Substitutions in a nanobody directed at a Rhodococcus SHSP domain-containing protein

The target was an SHSP domain-containing protein from Rhodococcus.

Target sequence: MAWPIGRHADMAQSDPFRIWDSWTPPVTVEETADSYVVEAEVPGVPRENIDVNLSGNELSIEGEITERKRVGLIRHQTRRTGQFRYRATLPGEVDGDKVAALLENGMLRVEIGKAEAARARRIEITSG

Starting nanobody, numbered sequentially along the chain: DVQLVESGGGLVHPGGSLRLSCAASGRTSSIKGMGWFRQAPGKDREFVAAIGWGGSITYYADSVQGRFTISRDNDKNSVYLQMNSLKPEDTAVYYCAATNRILLNQNEKSYDYWGRGTQVTVSS

A model of the two together, with the target as the first chain:
Amino acid sequence: MAWPIGRHADMAQSDPFRIWDSWTPPVTVEETADSYVVEAEVPGVPRENIDVNLSGNELSIEGEITERKRVGLIRHQTRRTGQFRYRATLPGEVDGDKVAALLENGMLRVEIGKAEAARARRIEITSG
Amino acid sequence: DVQLVESGGGLVHPGGSLRLSCAASGRTSSIKGMGWFRQAPGKDREFVAAIGWGGSITYYADSVQGRFTISRDNDKNSVYLQMNSLKPEDTAVYYCAATNRILLNQNEKSYDYWGRGTQVTVSS
Repeated sequence: MAWPIGRHADMAQSDPFRIWDSWTPPVTVEETADSYVVEAEVPGVPRENIDVNLSGNELSIEGEITERKRVGLIRHQTRRTGQFRYRATLPGEVDGDKVAALLENGMLRVEIGKAEAARARRIEITSG
Repeated sequence: DVQLVESGGGLVHPGGSLRLSCAASGRTSSIKGMGWFRQAPGKDREFVAAIGWGGSITYYADSVQGRFTISRDNDKNSVYLQMNSLKPEDTAVYYCAATNRILLNQNEKSYDYWGRGTQVTVSS
């Protein structure tokens, strides 16, 4: 979230950004019986420039696309660069030991396993 | 601390098959992924395959795609590499590796734990 520029609010808050806001990559979140699957579009981002973290049931995906120096005239640009961030609170309990991710062809895929208790409760409700 | 022990290496004819195993012990609860690397004599160590905690996320080097299959047995804290259609070029010491990183990748520096290796030799 961007803070207002100027002199009227800085006594109660620090200025969290001095240059730019982060942007959010396009994401799909899918829920299966046993897991959550999150896919994020992060084309051109090196693997080492992406951090995937899970704390409790909050998933975070953060990284940066650096703009290379150019010698030509940009005629049109819709491509985003700079810092990106996606955060989601998953709706059910998850097992922090059952998480994995892969970056392939500019798509980051994260699988997050549900906690054993959450899977058991869901099964009882659906089977009636 | 995590300890990795490979087994299953050996001598095999071209076109044959081998199955490597890697058993993890110690503080294994923090492991997010496991994989295989290999090093032929006189060459740099190269990535072979990796697998995530649940077994559905897998990643293969181009040179082994379609011939090798990585799998995991969560009950035994073990990872397997099924190697089919073996070629003399597959001759190498194969190392099991493990990472605490959620994002799997090919870079050996991302792997924190290593086994001692098992020799695979493919020759006529």

All structures and outcomes described here were computed, not measured.

The first candidate combined Gly54 to Ser in CDR2 with Asn100 to Arg and Ile102 to Val in CDR3. The original residues had no assignable contacts, as the starting nanobody lacked a reliable pose. Set against it, the candidate was predicted to be a far stronger binder. Ser54 hydrogen-bonded to target Glu111, while Val102 lay against target strand residues Val52, Val99, Ala100 and Ala101, pairing its backbone with the last. Arg100 made no consistent contact. No substitution could be credited alone, and all three were carried into the reference, the best design so far.

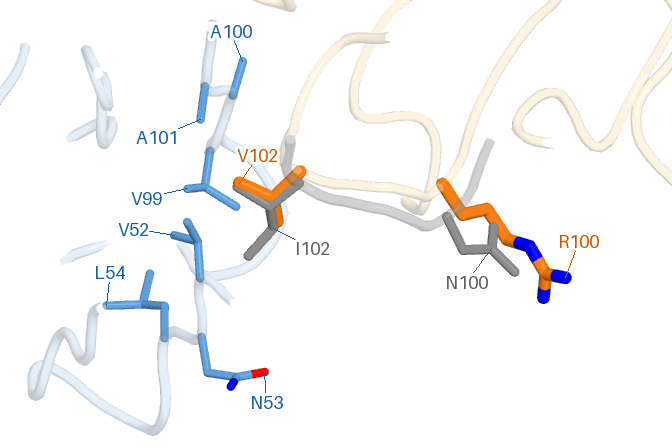
Ile102 to Val and Asn100 to Arg near target Val52, Val99 and Ala101, with old side chains gray, new ones orange and target residues blue. The close-ups each come from a single predicted structure, whose polar contacts are dashed; only those that persist from model to model count as bonds in the text.

Leu103 to Gly removed a CDR3 side chain that touched target Arg47, Ala101, Leu102 and Leu103. The modelled grip was far looser than that of the reference. No reliable pose remained, plausibly because glycine gave up nonpolar packing and made the loop more flexible.

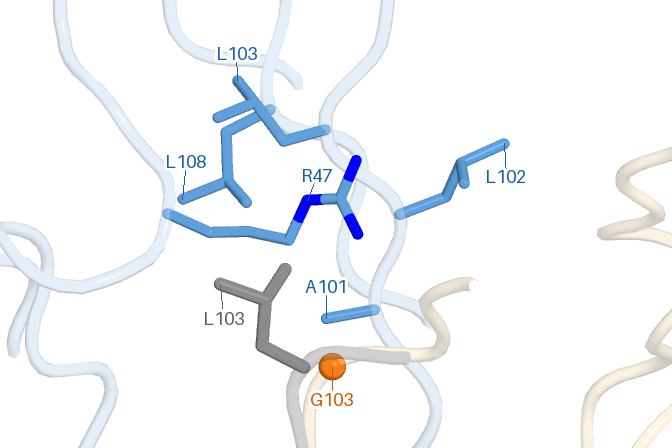
Binder Leu103 to Gly, with target Arg47, Ala101, Leu102 and Leu103.

Ser110 to Asp altered a CDR3 residue with no persistent target contact. It was a winner for predicted binding and was retained. Asp110 made no steady contact either, so the contacts did not explain the gain.

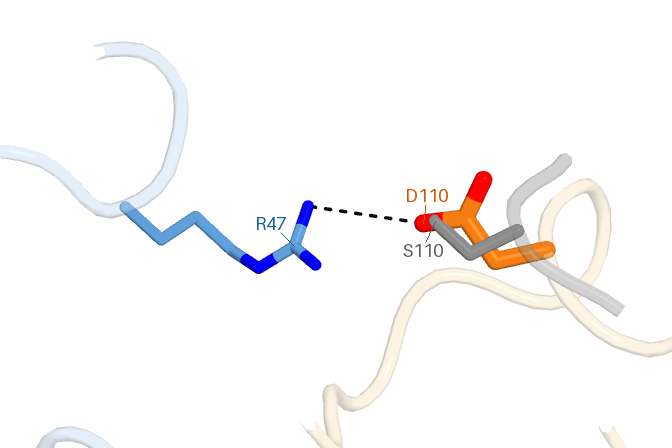
Ser110 to Asp, with target Arg47.

Ile57 to Gln replaced a CDR2 residue resting on target Ala100 and Leu102. With this substitution, the nanobody was expected to bind much worse. It could not be placed with confidence, perhaps because a polar amide suited this nonpolar patch poorly.

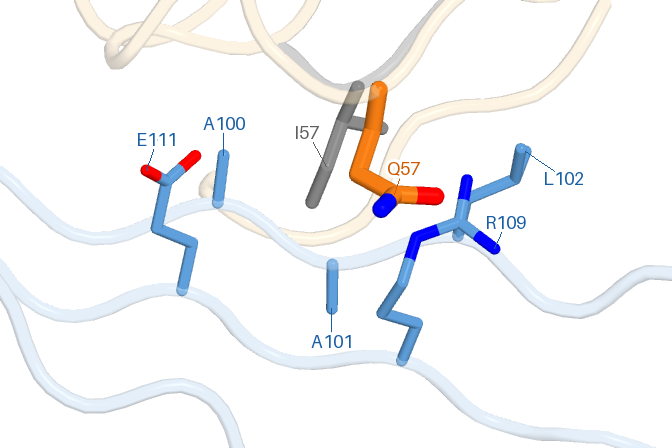
Ile57 to Gln, laid onto the reference pose, with target Ala100, Ala101 and Leu102.

Gly52 to Ala, Trp53 to Tyr and Thr58 to Ile were made together in CDR2. Gly52 had grazed target Ala100, and Thr58 target Leu102. Trp53 had covered target Lys98 to Ala100 and Glu111 to Gly113, hydrogen-bonding to the backbones of Lys98 and Glu111. The combination greatly hurt predicted binding and left no dependable pose. Loss of the broad indole ring was a likely cause, although its effect was not isolated.

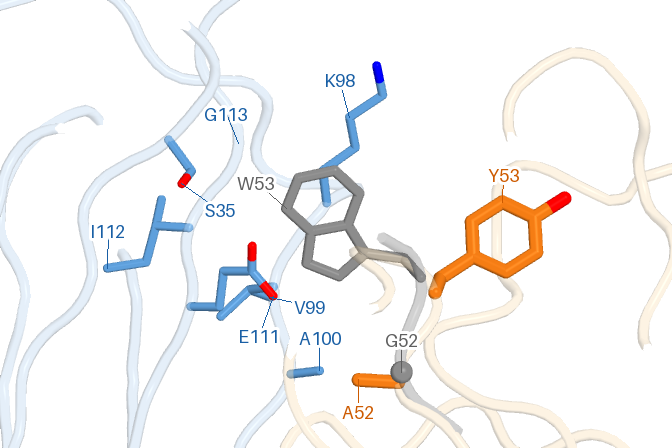
Trp53 to Tyr and Gly52 to Ala, laid onto the reference pose, with target Lys98, Ala100 and Glu111.

The next candidate carried Trp53 to Leu, Tyr59 to Trp and Asp110 to Ser. Trp53 had spanned the target segments around Lys98 and Glu111, Tyr59 had touched target Leu102, and Asp110 had no steady partner. It was computed to be a far weaker binder than the reference, and its pose was unresolved. Removing the indole, enlarging residue 59 and reversing the earlier gain at 110 could each have contributed.

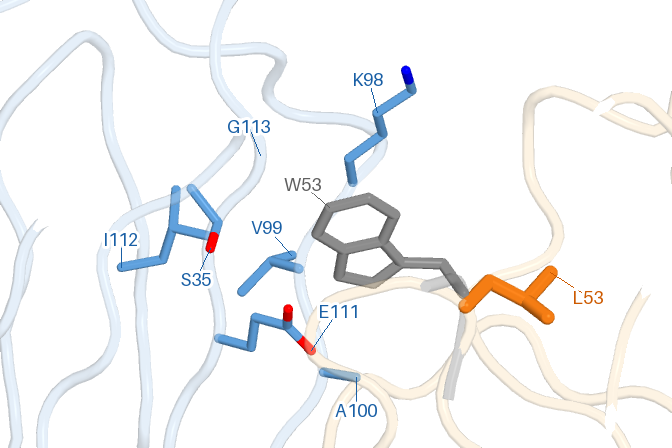
Trp53 to Leu, laid onto the reference pose, with target Lys98, Val99 and Glu111.

Asn105 to Ser shortened a CDR3 side chain lying against target Arg47. The predicted grip was tighter than before, and this candidate became the reference. Ser105 only brushed Arg47 here, though it packed against it in later models. A smaller residue may have fitted more easily beside the long arginine.

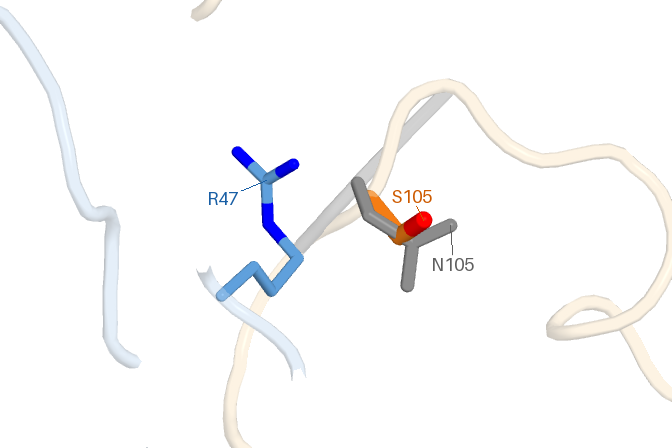
Asn105 to Ser, with target Arg47.

Leu104 to Phe changed a CDR3 residue whose backbone hydrogen-bonded to target Arg47 and to the backbone of target Ala101. In predicted binding, it lost by a wide margin. Phe104 kept the Ala101 bond and touched target Ala101 and Leu102, but the Arg47 bond disappeared. Binder Val102 also left target Val52, and binder Arg101 approached the like-charged Arg47, suggesting that the ring had displaced the loop.

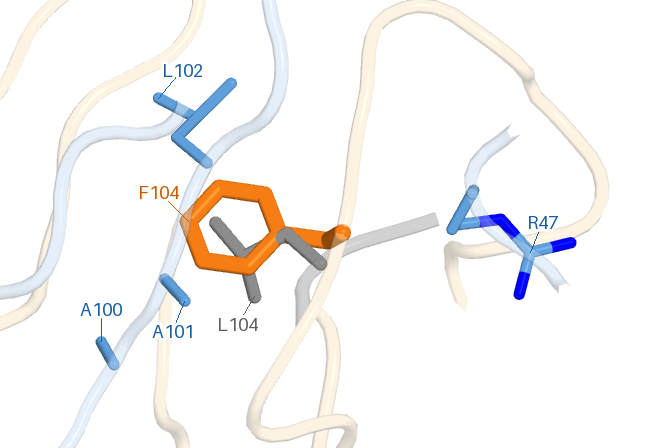
Leu104 to Phe, with target Arg47, Ala101 and Leu102.

Leu103 to Ala trimmed the binder side chain that met target Arg47, Ala101 and Leu102. The resulting nanobody was expected to bind far worse and had no credible pose. Since alanine lacks the flexibility of glycine yet fared similarly, the missing leucine bulk probably explained both results.

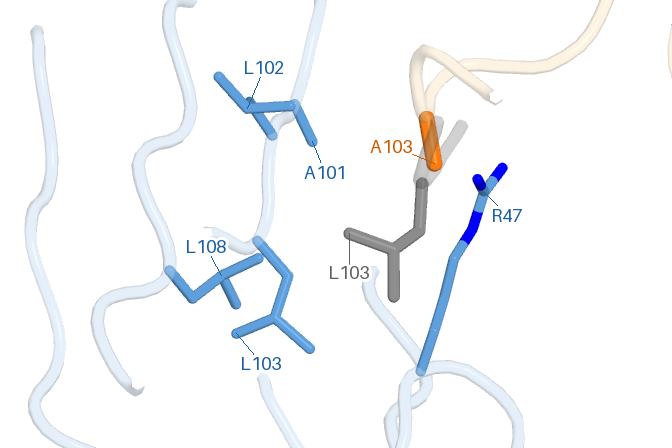
Binder Leu103 to Ala, with target Arg47, Ala101 and Leu102.

Ser30 to Gly, in CDR1, removed a side chain with no stable target contact. The substitution helped predicted binding and was kept. Gly30 lightly touched target loop residue Asp97, while binder Trp53 and Ile57 gained packing against target Ile112 and Ala101, respectively. Glycine may have let CDR1 adjust so that CDR2 sat closer.

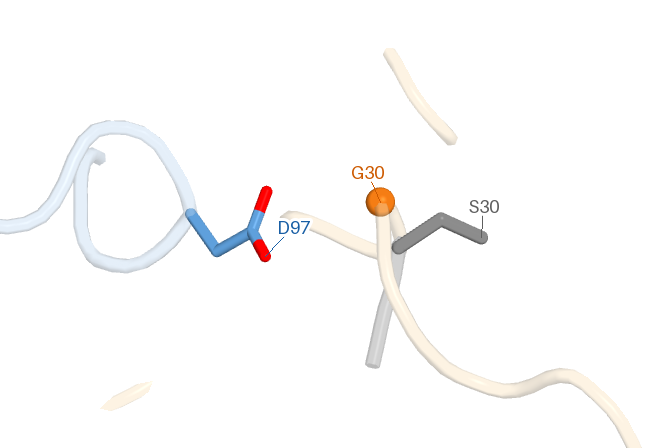
Ser30 to Gly, with target Asp97.

Val102 to Tyr enlarged the binder residue seated on target Val52, Val99 and Ala100. Relative to the reference, the variant was modelled as a weaker binder. Tyr102 kept the backbone bond to target Ala101 and reached target Asn53 and Leu54, but left Ala100. The recently gained CDR2 contacts vanished, as did that of binder Lys32 with target Val99, so the ring probably pushed neighbouring loops away.

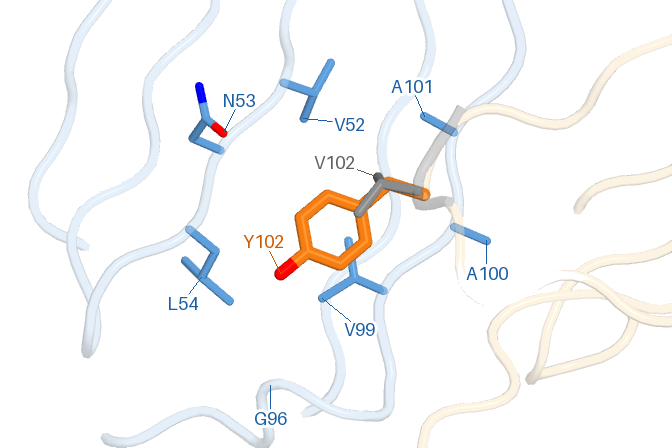
Val102 to Tyr, with target Val52, Asn53, Leu54 and Val99.

Ser56 to Ala removed a CDR2 hydroxyl that hydrogen-bonded to target Glu111. The computed grip was about as tight as before, and the reference kept serine. Ala56 scarcely touched Glu111, while the backbone of binder Gly30 gained a bond to target Asp97. The serine bond was apparently dispensable, or its loss was offset.

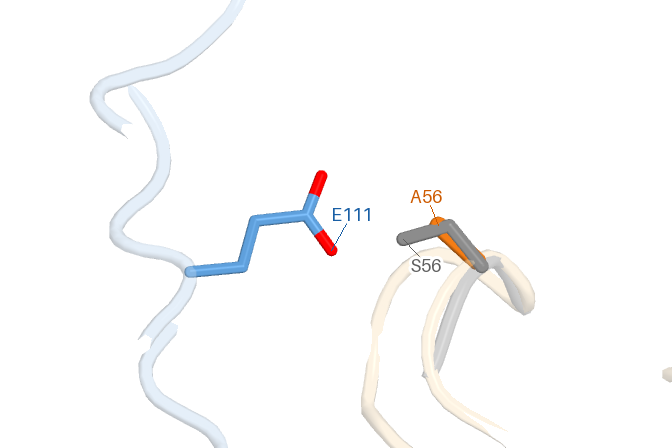
Ser56 to Ala, with target Glu111.

Gly52 to Asp, Tyr59 to Phe and Ser105 to Leu were introduced together. Gly52 had skimmed target Ala100, Tyr59 had lain on target Leu102, and Ser105 on target Arg47. The set lost heavily in predicted binding and gave no trustworthy pose. Crowding at the two small positions was plausible, but could not be separated from the added charge or the lost tyrosine hydroxyl.

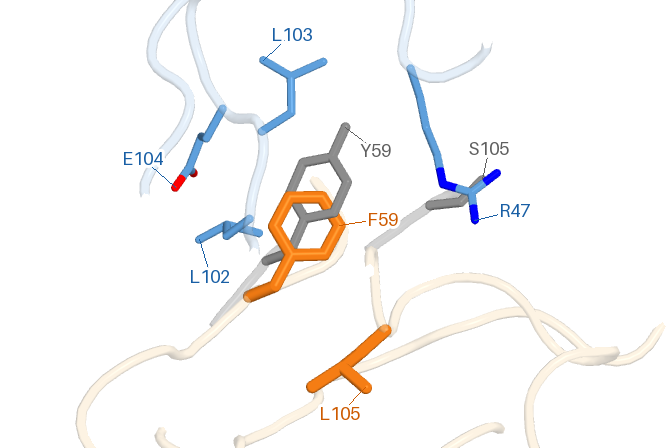
Tyr59 to Phe and Ser105 to Leu, with target Arg47 and Leu102.

Ser54 to Arg replaced the other CDR2 serine bonded to target Glu111. With arginine there, the nanobody was predicted to bind much worse. Arg54 instead formed a salt bridge with target Asp34 and a hydrogen bond to target Ser35, and binder Trp53 lost its packing against Glu111. The new polar contacts seemingly did not repay the disruption around Glu111.

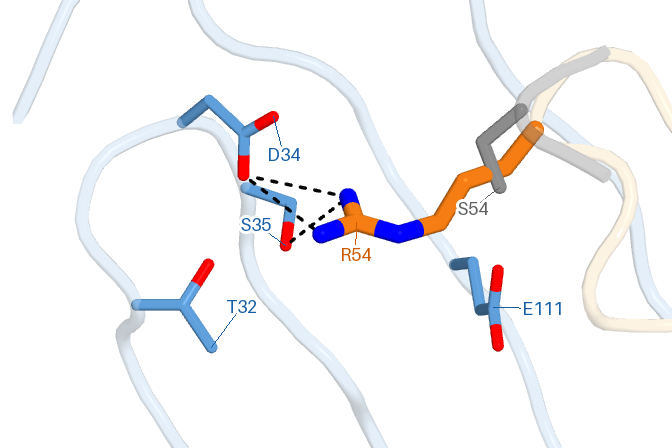
Ser54 to Arg, with target Asp34, Ser35 and Glu111.

Val102 to Asp put a charge where the binder met target Val52, Val99 and Ala100. It severely hurt modelled binding. Asp102 retained the backbone bond to target Ala101 but packed only against Val99, and binder Trp53 and Ile57 also lost contacts. Stripping water from a carboxylate in these nonpolar surroundings was probably costly.

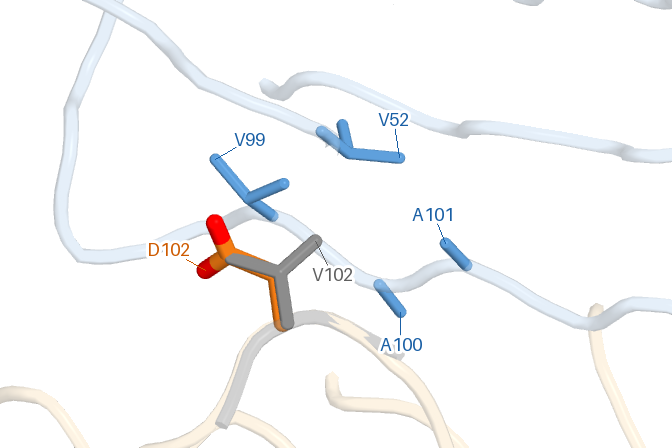
Val102 to Asp, with target Val52, Val99, Ala100 and Ala101.

Ile57 to Leu reshaped a binder side chain that by then touched target Ala100, Ala101, Leu102, Arg109 and Glu111. The variant was predicted to be a roughly equivalent binder and was not adopted. Leu57 kept all but the Glu111 contact. Together with the glutamine result, this suggested that hydrophobicity mattered more here than branching.

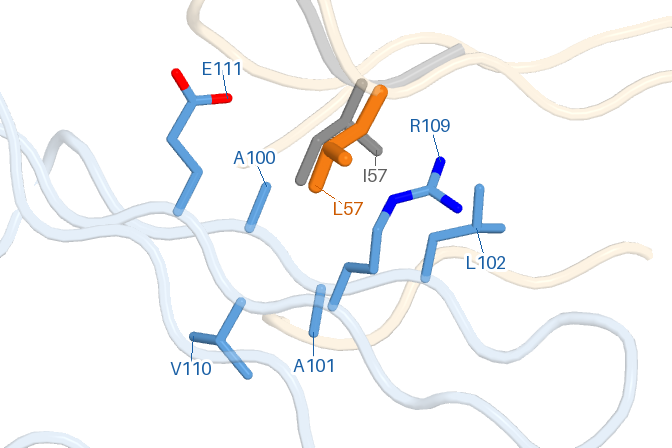
Ile57 to Leu, with target Ala100, Leu102, Arg109 and Glu111.

Ser105 to Tyr placed a ring at the CDR3 position adjoining target Arg47. The predicted grip was much looser than before. Tyr105 still lay against Arg47, so the contacts offered no explanation, although the result fitted a preference for small residues there.

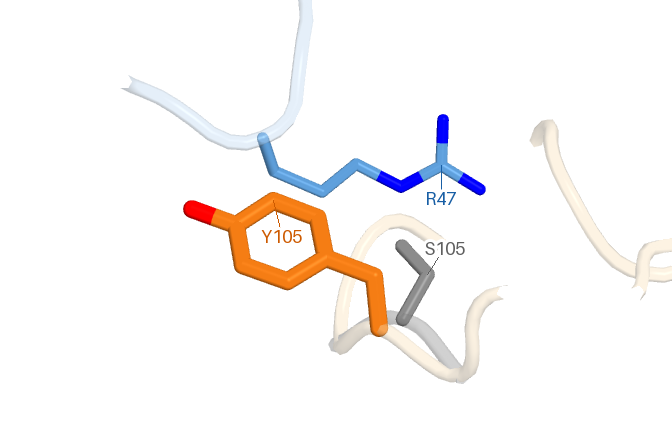
Ser105 to Tyr, with target Arg47.

Gly30 to Ile added a branched side chain where CDR1 grazed target Asp97. It fell far behind the reference in computed binding. Ile30 made no lasting contact, binder Lys32 lost target Asp97, and binder Trp53 lost target Ile112, although binder Tyr59 reached target Glu104. Isoleucine may have prevented a loop conformation that glycine allowed.

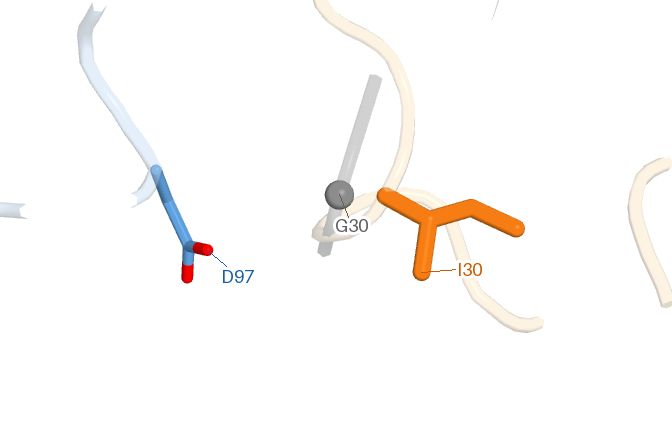
Gly30 to Ile, with target Asp97.

The best design overall carried Ser30 to Gly, Gly54 to Ser, Asn100 to Arg, Ile102 to Val, Asn105 to Ser and Ser110 to Asp. It had a confidently modelled interface and was predicted to bind far better than the starting nanobody.

Final sequence: DVQLVESGGGLVHPGGSLRLSCAASGRTSGIKGMGWFRQAPGKDREFVAAIGWSGSITYYADSVQGRFTISRDNDKNSVYLQMNSLKPEDTAVYYCAATRRVLLSQNEKDYDYWGRGTQVTVSS

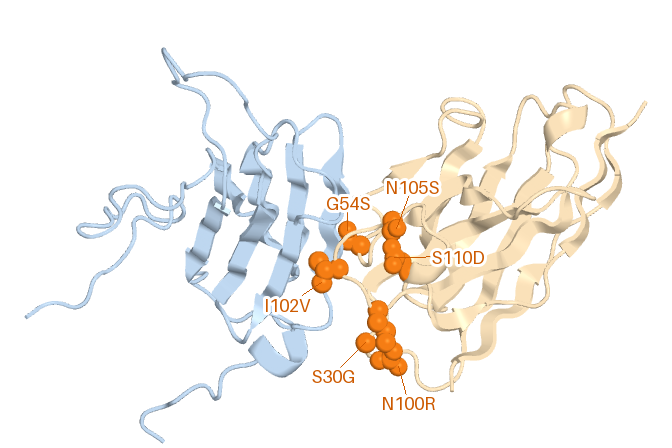
The whole final complex, with the target pale blue, the binder pale orange and side chains differing from the start as orange spheres.

Overall, the predictions favored a binder that covered the target strand from Val99 to Leu102 with nonpolar side chains and paired with the backbone of target Ala101 through CDR3 residues 102 and 104. In that loop they favored compact, hydrophobic valine at 102 and leucine at 103 and 104. In CDR2 they favored isoleucine or leucine at 57 and serine at 54, bonded to target Glu111, whereas 56 accepted serine or alanine. Binder Trp53 made the broadest contacts and, like Tyr59, appeared worth keeping, though neither was changed alone. At the margins, glycine at 30, serine at 105 and aspartate at 110 were preferred. The predictions argued against glutamine at 57, aspartate at 102, truncation at 103, aromatic rings at 102, 104 or 105, and bulky residues at 30 or 54, even when these created new contacts.